# Side-chain replacements in a nanobody against a DUF1801 protein

The target was a DUF1801 domain-containing protein from a Saprospiraceae bacterium, possibly one domain of a longer chain.

Target sequence: MQHSNFKSVSEFLDYLPEGELAIVNALREIVLESIPDVTERLSYNVPYYYRHRRICFIWPSSIPWGKVEMNGVLLGICEGDLLREDHYFSLADRKKVAARTFFSTSDIDEDLIRYYLVEAVKIDNTFSPIKRKYDT

Starting nanobody (VHH): QVQLQESGGGLVQAGGSLRLSCAASGSTDPLDAMGWYRQAPGKQRELVAHSLFDLFTNYADSVKGRFTISRDNAKNTVYLQMNSLKPEDTAVYYCNAIDDRYADPVPNYWGQGTQVTVSS

Predicted structure:
């Protein structure tokens, strides 16, 4: 289905409806503040966040392929099956990605998100520093 | 590097079924983004089905309800169950994988393809 059509995160942000943009900006700020030495990059037309490996991504409902509930923005933690206390994020029927969908900025519990992102960084510390795949 | 090998193609009558397999080798971890494209003679390659993690699956409208993508991460293998086949499904089917575990590079791998021919 999807090839990336956006050339930059700015272009991705410019595409979004006002409500989704507000939620994405709020989540994005938390992610960038919480993950040291983070790299932000578009994959599947949405921002993914990397340190040693990919840690999380933000998927607004306006971007196809994500099957995110209408008007919602999903924050997904890629190694979510390794998180110990998955009360705020849910695996649901997923086996790996722990996720939560937000429908307004008031839905965002900043302190809880920071807690889970710190846990995700601890998991990321167990991986080798960033390497190109063919170098390993 | 990652190598993708398709199998399971062949000749089948309309209304029949086939199951395609694609095994990935050369990677220590399962690849999270894998799927199937097809190309009929003289046409552009088109998406058939794609799976991203255990999070999302997506199908072309022309195959919804007839084709099912599935994965066996232990074998690093993706499958395409094709039911109620039509002559219009005749094509070379290509396995695709994307390794997005790292920010750079993000390799995009293709198999050599397997022919599916549906006779009326």
């Amino acid at each position: 289905m999807q090839h990336s059509n956006f050339k930059s995160v700015s272009e991705f942000l410019d595409y979004l409806p006002e409500g989704e943009l507000a939620i994405v900006n709020a989540l994005r700020e938390i992610v960038l503040e919480s993950i040291p030495d983070v790299t932000e990059r578009l994959s599947y037309n949405v921002p993914y966040y990397y340190r040693h490996r990919r840690i999380c991504f933000i998927w607004p409902s306006s971007i196809p392929w994500g099957k995110v509930e209408m008007n919602g923005v999903l924050l997904g933690i890629c190694e979510g099956d390794l998180l110990r206390e998955d009360h705020y994020f849910s695996l649901a029927d997923r086996k790996k990605v722990a996720a939560r969908t937000f429908f307004s900025t008031s839905d965002i519990d900043e302190d809880l998100i920071r807690y889970y992102l710190v846990e995700a960084v601890k998991i990321d510390n167990t991986f080798s520093p960033i390497k190109r795949k063919y170098d390993t | 590097q990652v190598q993708l090998q398709e199998s399971g193609g062949g000749l089948v009558q309309a209304g029949g079924s086939l199951r395609l397999s694609c095994a990935a080798s050369g990677s220590t971890d399962p690849l999270d983004a894998m799927g199937w494209y097809r190309q009929a003679p003289g046409k552009q390659r088109e998406l058939v089905a794609h799976s991203l993690f255990d999070l999302f699956t997506n199908y072309a409208d022309s195959v919804k309800g007839r084709f099912t993508i599935s994965r066996d991460n232990a074998k690093n293998t993706v499958y395409l169950q094709m039911n109620s086949l039509k002559p219009e499904d005749t094509a070379v089917y290509y396995c695709n994988a994307i390794d997005d575990r790292y920010a750079d590079p993000v390799p995009n791998y293709w198999g050599q393809g397997t022919q599916v021919t549906v006779s009326s």

The site combined the target's strand aromatics Y48, Y50, F57 and W59 with loops carrying Y44, W65, R53, R54 and K67. Numbering is sequential along each chain, without an antibody scheme. All structures and outcomes were computed, and none was tested experimentally.

Each mutant was compared with the baseline, the best design up to that point. Replaced residues are the binder's, and their contact partners are the target's.

## 1. L52Y, D54G, T57V, Y102V

In CDR2, L52 lay against target Y44 and W59, D54 hydrogen-bonded to the K95 and K96 backbone, and T57 to K67. In CDR3, Y102 touched R53. Predicted affinity fell sharply, and no reliable binding mode emerged. Lost hydrogen bonds may have contributed, but the replacements could not be separated.

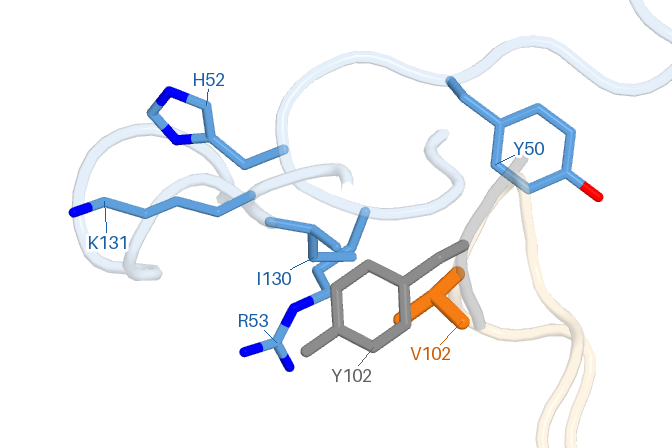
Y102V near target Y50, H52 and R53, with old side chains gray, new ones orange and target residues blue. Only one of the repeated predictions is pictured each time, with dashes for its possible hydrogen bonds; the description keeps to bonds found in a majority of the models.

## 2. D29S, L55M, D99N, Y102G

D29 in CDR1 formed a salt bridge with target R53, which Y102 also touched. L55 contacted F57 and R94, while D99 grazed K133. The mutant ranked worse. The binder shifted, and although M55 added V97 and the G102 backbone bonded to R41, S29 had no stable partner. Releasing R53 from both loops was a plausible cost.

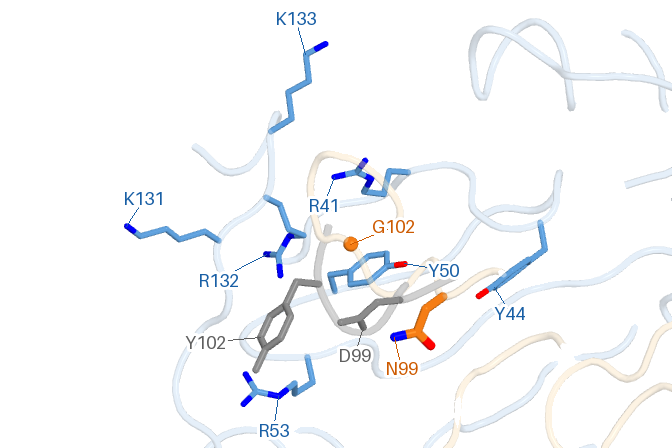
Y102G and D99N with target R41, Y44 and R53.

## 3. F53H, N58L, I98L, R101K

F53 sat against target Y48, R54 and V97, N58 against W65, and I98 at the edge of Y44. R101 touched R53 and bonded backbone to backbone with R54. The set was predicted to be tolerated, but was not retained. H53 hydrogen-bonded to Y48, and the other new residues kept their predecessors' contacts, probably explaining the even result.

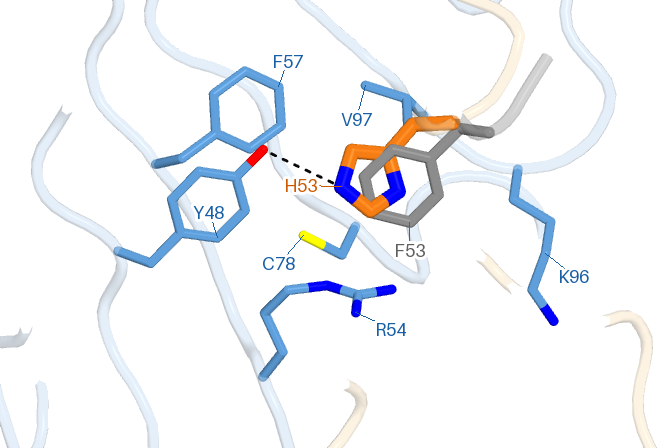
F53H with target Y48, R54 and F57.

## 4. S27D, R101Q, Y102E, A103S

S27 had no lasting partner, R101 and Y102 flanked target R53, and A103 touched Y50 while its backbone bonded to R41. This combination underperformed in silico. The binder moved, Q101 lacked the backbone bond to R54, and D29 lost its salt bridge. Despite the basic surface, added acids apparently did not offset these losses.

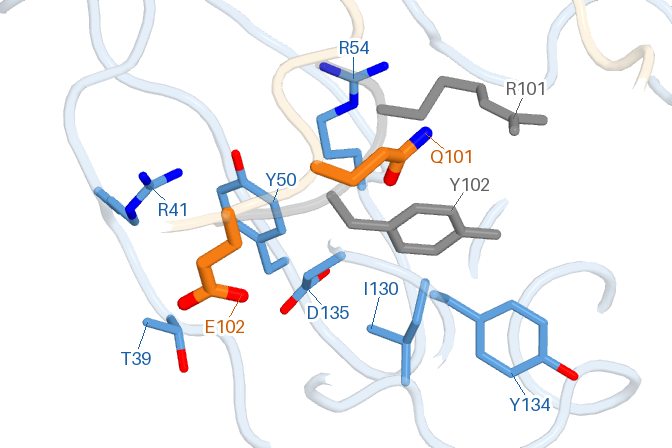
Y102E and R101Q near target R41, Y50 and R54, with the old binder superposed on the new pose.

## 5. L52I, F56I, N58T

Within CDR2, L52 contacted target Y44 and W59, F56 covered W59, W65 and G66, and N58 touched W65. Predicted affinity was lower. I52 lost W59 and I56 lost G66, while T58 kept W65. Short, β-branched side chains probably covered this aromatic surface less well.

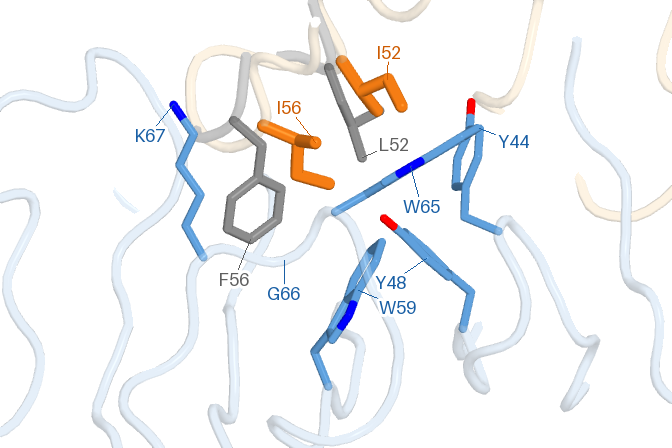
F56I and L52I with target Y44, W59 and W65.

## 6. L52T, F53I, F56M, Y102Q

L52, F53 and F56 spanned the target's aromatics Y44, Y48, W59 and W65, and Y102 rested on R53. The replacements were predicted to be severely damaging. The complex could not be modelled with confidence, perhaps because so much ring surface was removed at once.

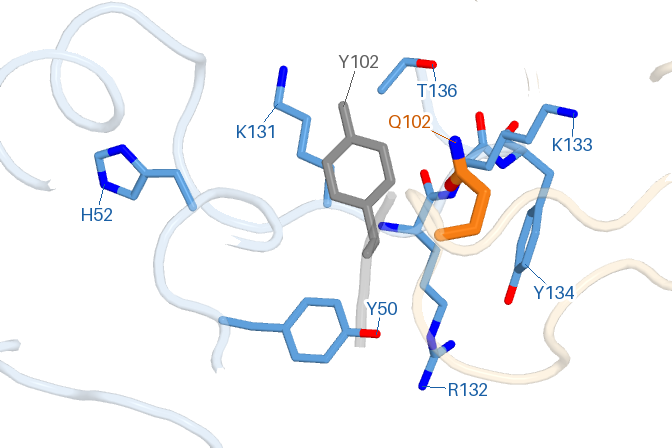
Y102Q near target Y50, H52 and K131, overlaid on the baseline pose.

## 7. F56W, D100G, A103P

F56 lay on target W59, W65 and G66. D100 hydrogen-bonded to Y44 and paired with R54, while A103 met R41 and Y50. Predicted affinity rose, and all three replacements entered the baseline. In a shifted pose, W56 kept both target tryptophans and reached V68, M70 and L74. P103 packed against R41 and Y50, whereas G100 made only faint contacts. The larger indole plausibly filled a hydrophobic patch, although its contribution was not isolated.

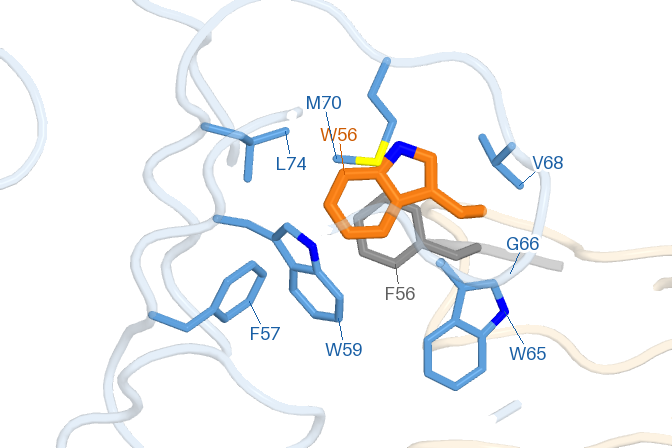
F56W among target W59, W65, V68, M70 and L74.

## 8. L55H, Y102L, D104L

L55 now contacted target F57, R94 and V97, Y102 touched R53 and I130, and D104 brushed R132. The mutant ranked far worse and had no dependable pose. A polar imidazole may have suited the largely nonpolar surroundings of position 55 poorly, though the CDR3 replacements could also have been responsible.

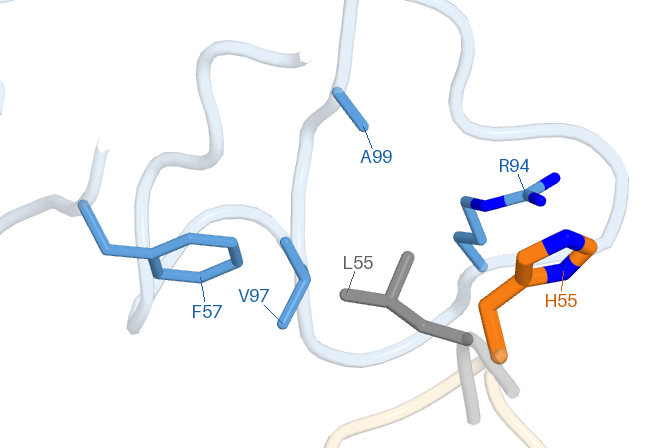
L55H near target F57, R94 and V97, overlaid on the baseline pose.

## 9. F53Y

F53 rested against target R54 and V97. Its replacement alone was predicted to be advantageous and was carried forward. Y53 hydrogen-bonded to Y48 and packed against F57 and V97, while binder D32 gained a hydrogen bond to Y44. The hydroxyl probably helped by adding a polar contact without sacrificing the ring.

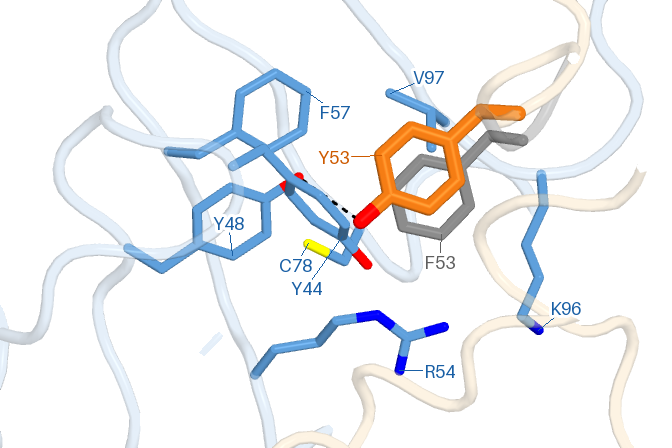
F53Y with target Y48, F57 and V97.

## 10. D54V, R101S, Y102F

D54 only skimmed target R94. R101 lay against the like-charged R53 and bonded to the R54 backbone, and Y102 contacted R53 and I130. Predicted affinity was much lower, with no trustworthy complex. The earlier contacts did not explain so large a loss.

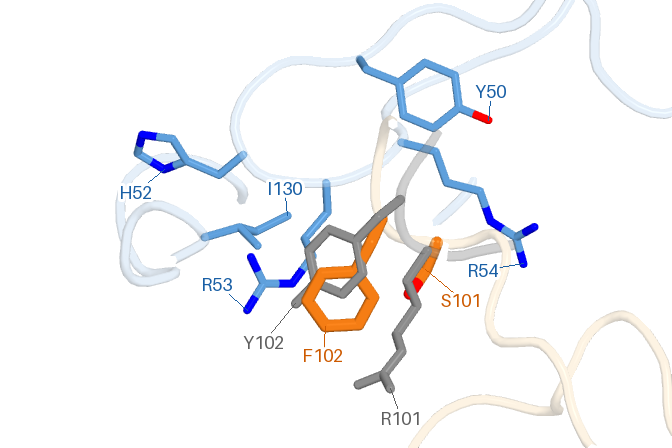
R101S and Y102F near target H52, R53 and R54.

## 11. Y53F, W56R, Y102D, D104F

Y53 bonded to target Y48, W56 occupied the hydrophobic patch, Y102 touched R53 and I130, and D104 now formed a salt bridge with R41. The mutant underperformed badly in silico, and its placement was uncertain. Putting a charge in the patch and removing the R41 pairing were both plausible causes.

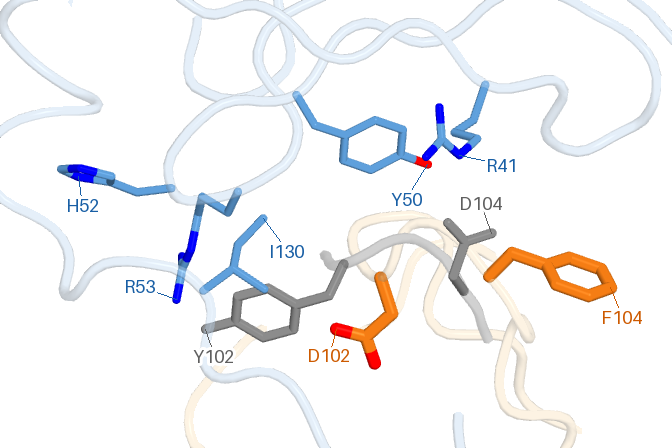
D104F and Y102D near target R41, Y50 and R53, overlaid on the baseline pose.

## 12. Y53F, W56F, N58D, P103A

Y53 and W56 held target Y48 and the hydrophobic patch, respectively. N58 touched G66 and bonded to the K67 backbone, and P103 contacted R41 and Y50. Predicted affinity was essentially unchanged, so the baseline stood. F53 lost the Y48 bond and F56 lost L74, while A103 kept both partners. D58 preserved the backbone bond and packed against K67, where its negative charge may have compensated.

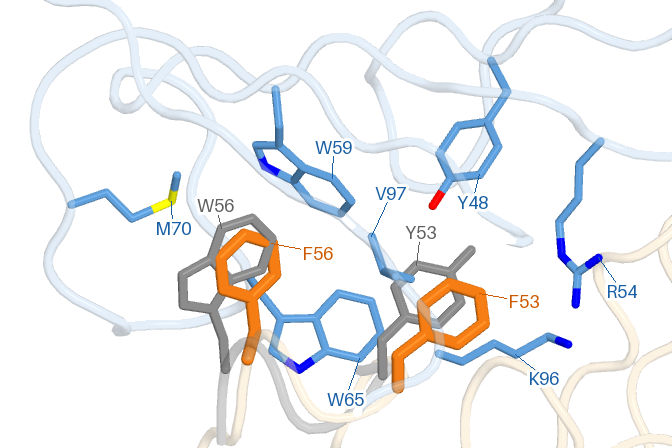
W56F and Y53F with target Y48, W59, W65 and V97.

## 13. D32N, L55F, P103F, D104E

D32 in CDR1 paired with target R54 and bonded to Y44. L55 touched F57, P103 touched R41 and Y50, and D104 paired with R41. Predicted affinity dropped steeply. Both new phenylalanines reached additional residues, but N32 and E104 formed no salt bridges. The added bulk apparently could not make up for the lost charge pairs.

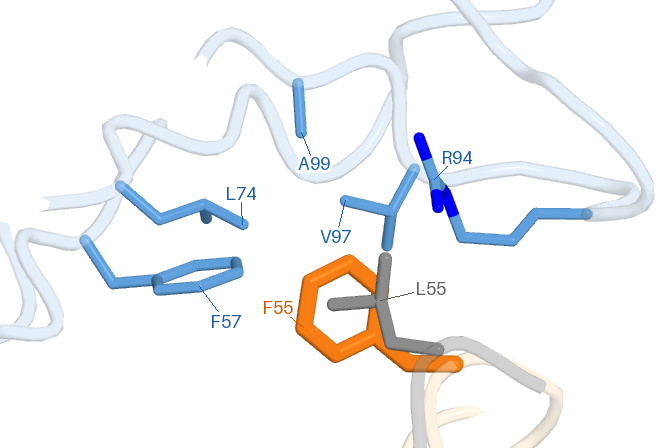
L55F with target F57, L74, R94 and V97.

## 14. D32R

Here only D32, the partner of target R54 and Y44, was replaced. The change was predicted to be highly damaging and left no credible pose. Reversing the charge probably turned attraction to R54 into repulsion, and the longer side chain may also have crowded the site.

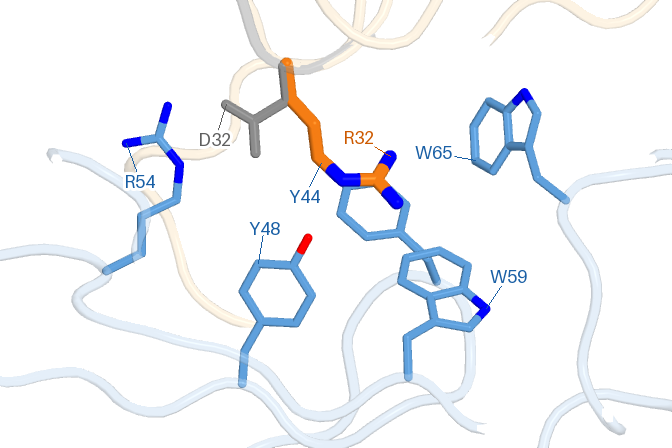
D32R near target Y44, Y48 and R54, overlaid on the baseline pose.

## 15. L52E, Y53F, L55P, T57N

L52 contacted target Y44, W59 and W65, Y53 bonded to Y48, L55 touched F57, and T57 grazed W65 and V68. This mutant ranked much worse, and the model did not settle on a complex. A carboxylate among aromatic rings was probably costly, and proline may have distorted CDR2.

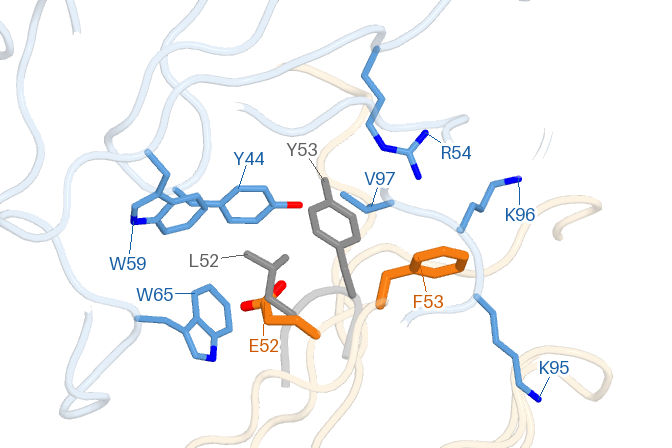
Y53F and L52E near target Y44, W59 and V97, overlaid on the baseline pose.

## 16. A33I, Y53L, L55M, D104A

A33 touched target W65, Y53 engaged Y48, F57 and V97, L55 met F57, and D104 paired with R41. Predicted affinity fell. I33 and M55 broadened their contacts, but L53 kept only V97 and A104 scarcely reached R41. Losing the ring and the salt bridge probably outweighed the extra packing.

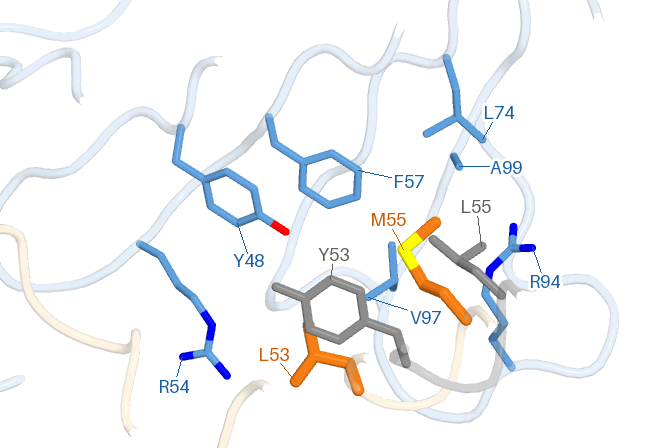
L55M and Y53L with target Y48, F57 and V97.

## 17. D29E, L52F, Y53F, N58D

D29 paired with target R53, L52 lay against Y44, W59 and W65, Y53 bonded to Y48, and N58 to the K67 backbone. The mutant outperformed the baseline in silico and replaced it. F52 kept leucine's partners and added F57. E29 retained the salt bridge despite approaching target E79, F53 exchanged Y48 and F57 for K96, and D58 added packing against K67. Fuller aromatic packing at position 52 was a plausible source of the gain, but was not tested alone.

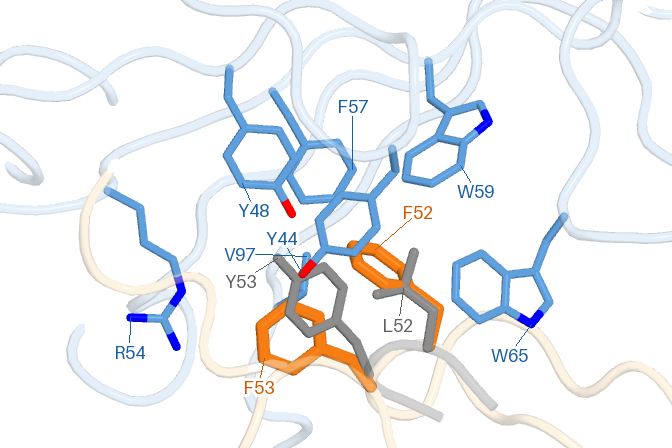
Y53F and L52F among target Y44, F57, W59, W65 and V97.

## 18. D32E, T57D, D58L, D99I

D32 paired with target R54, T57 lightly touched W65 and V68, D58 held G66 and K67, and D99 had no consistent partner. Predicted affinity was far lower. E32 kept its salt bridge, but the binder shifted, L58 left K67 for M1 and V68, and E29 lost R53. D57 and I99 made little contact. Losing anchors in both CDR1 and CDR2 probably contributed.

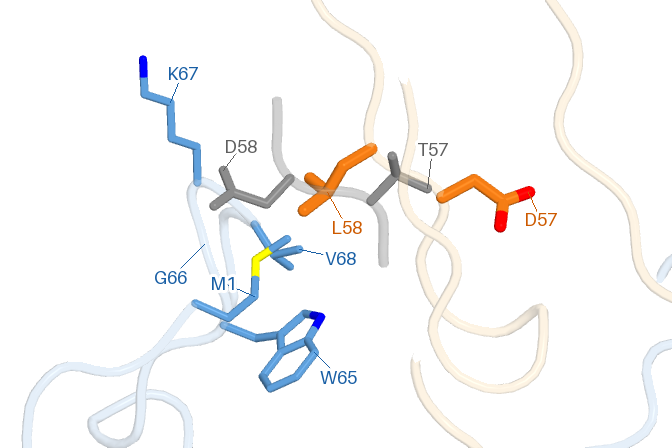
D58L and T57D with target M1, W65, K67 and V68.

## The resulting design

Mutant 17 was the best overall, ranking far above the start with a confidently predicted interface. It carried D29E, L52F, F56W, N58D, D100G and A103P, with position 53 restored to phenylalanine.

Final sequence: QVQLQESGGGLVQAGGSLRLSCAASGSTEPLDAMGWYRQAPGKQRELVAHSFFDLWTDYADSVKGRFTISRDNAKNTVYLQMNSLKPEDTAVYYCNAIDGRYPDPVPNYWGQGTQVTVSS

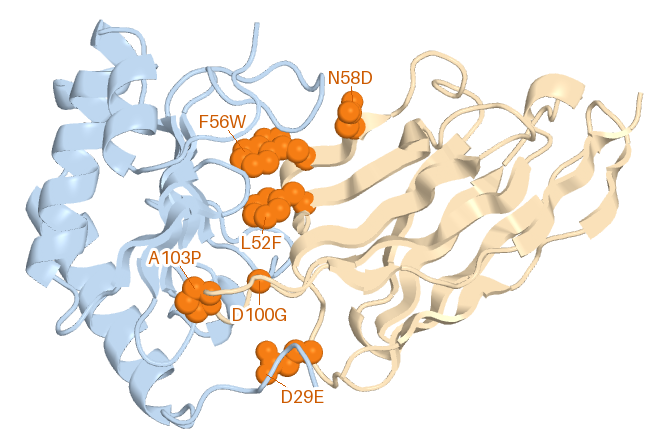
The final complex, with the target pale blue, the binder pale orange and side chains differing from the start as orange spheres.

## What the predictions favored

The predictions favored a hydrophobic CDR2 core. Binder F52 lay against target Y44, F57, W59 and W65, W56 reached V68, M70 and L74, and L55 covered F57 and V97. Position 53 suited an aromatic ring, with tyrosine better in one background and phenylalanine present in the best design.

Around this core, acidic binder residues met basic target residues: E29 with R53, D32 with R54, D58 and framework D61 with K67, and D104 with R41. CDR3 also supplied the R101 backbone bond to R54 and Y102 packing against R53.

The clearest thing to avoid was arginine at position 32. Charged or β-branched residues at 52 and 56, and every replacement of L55, Y102 or D104, appeared only in poorer mutants. Those changes always came with others, so their individual costs remained uncertain.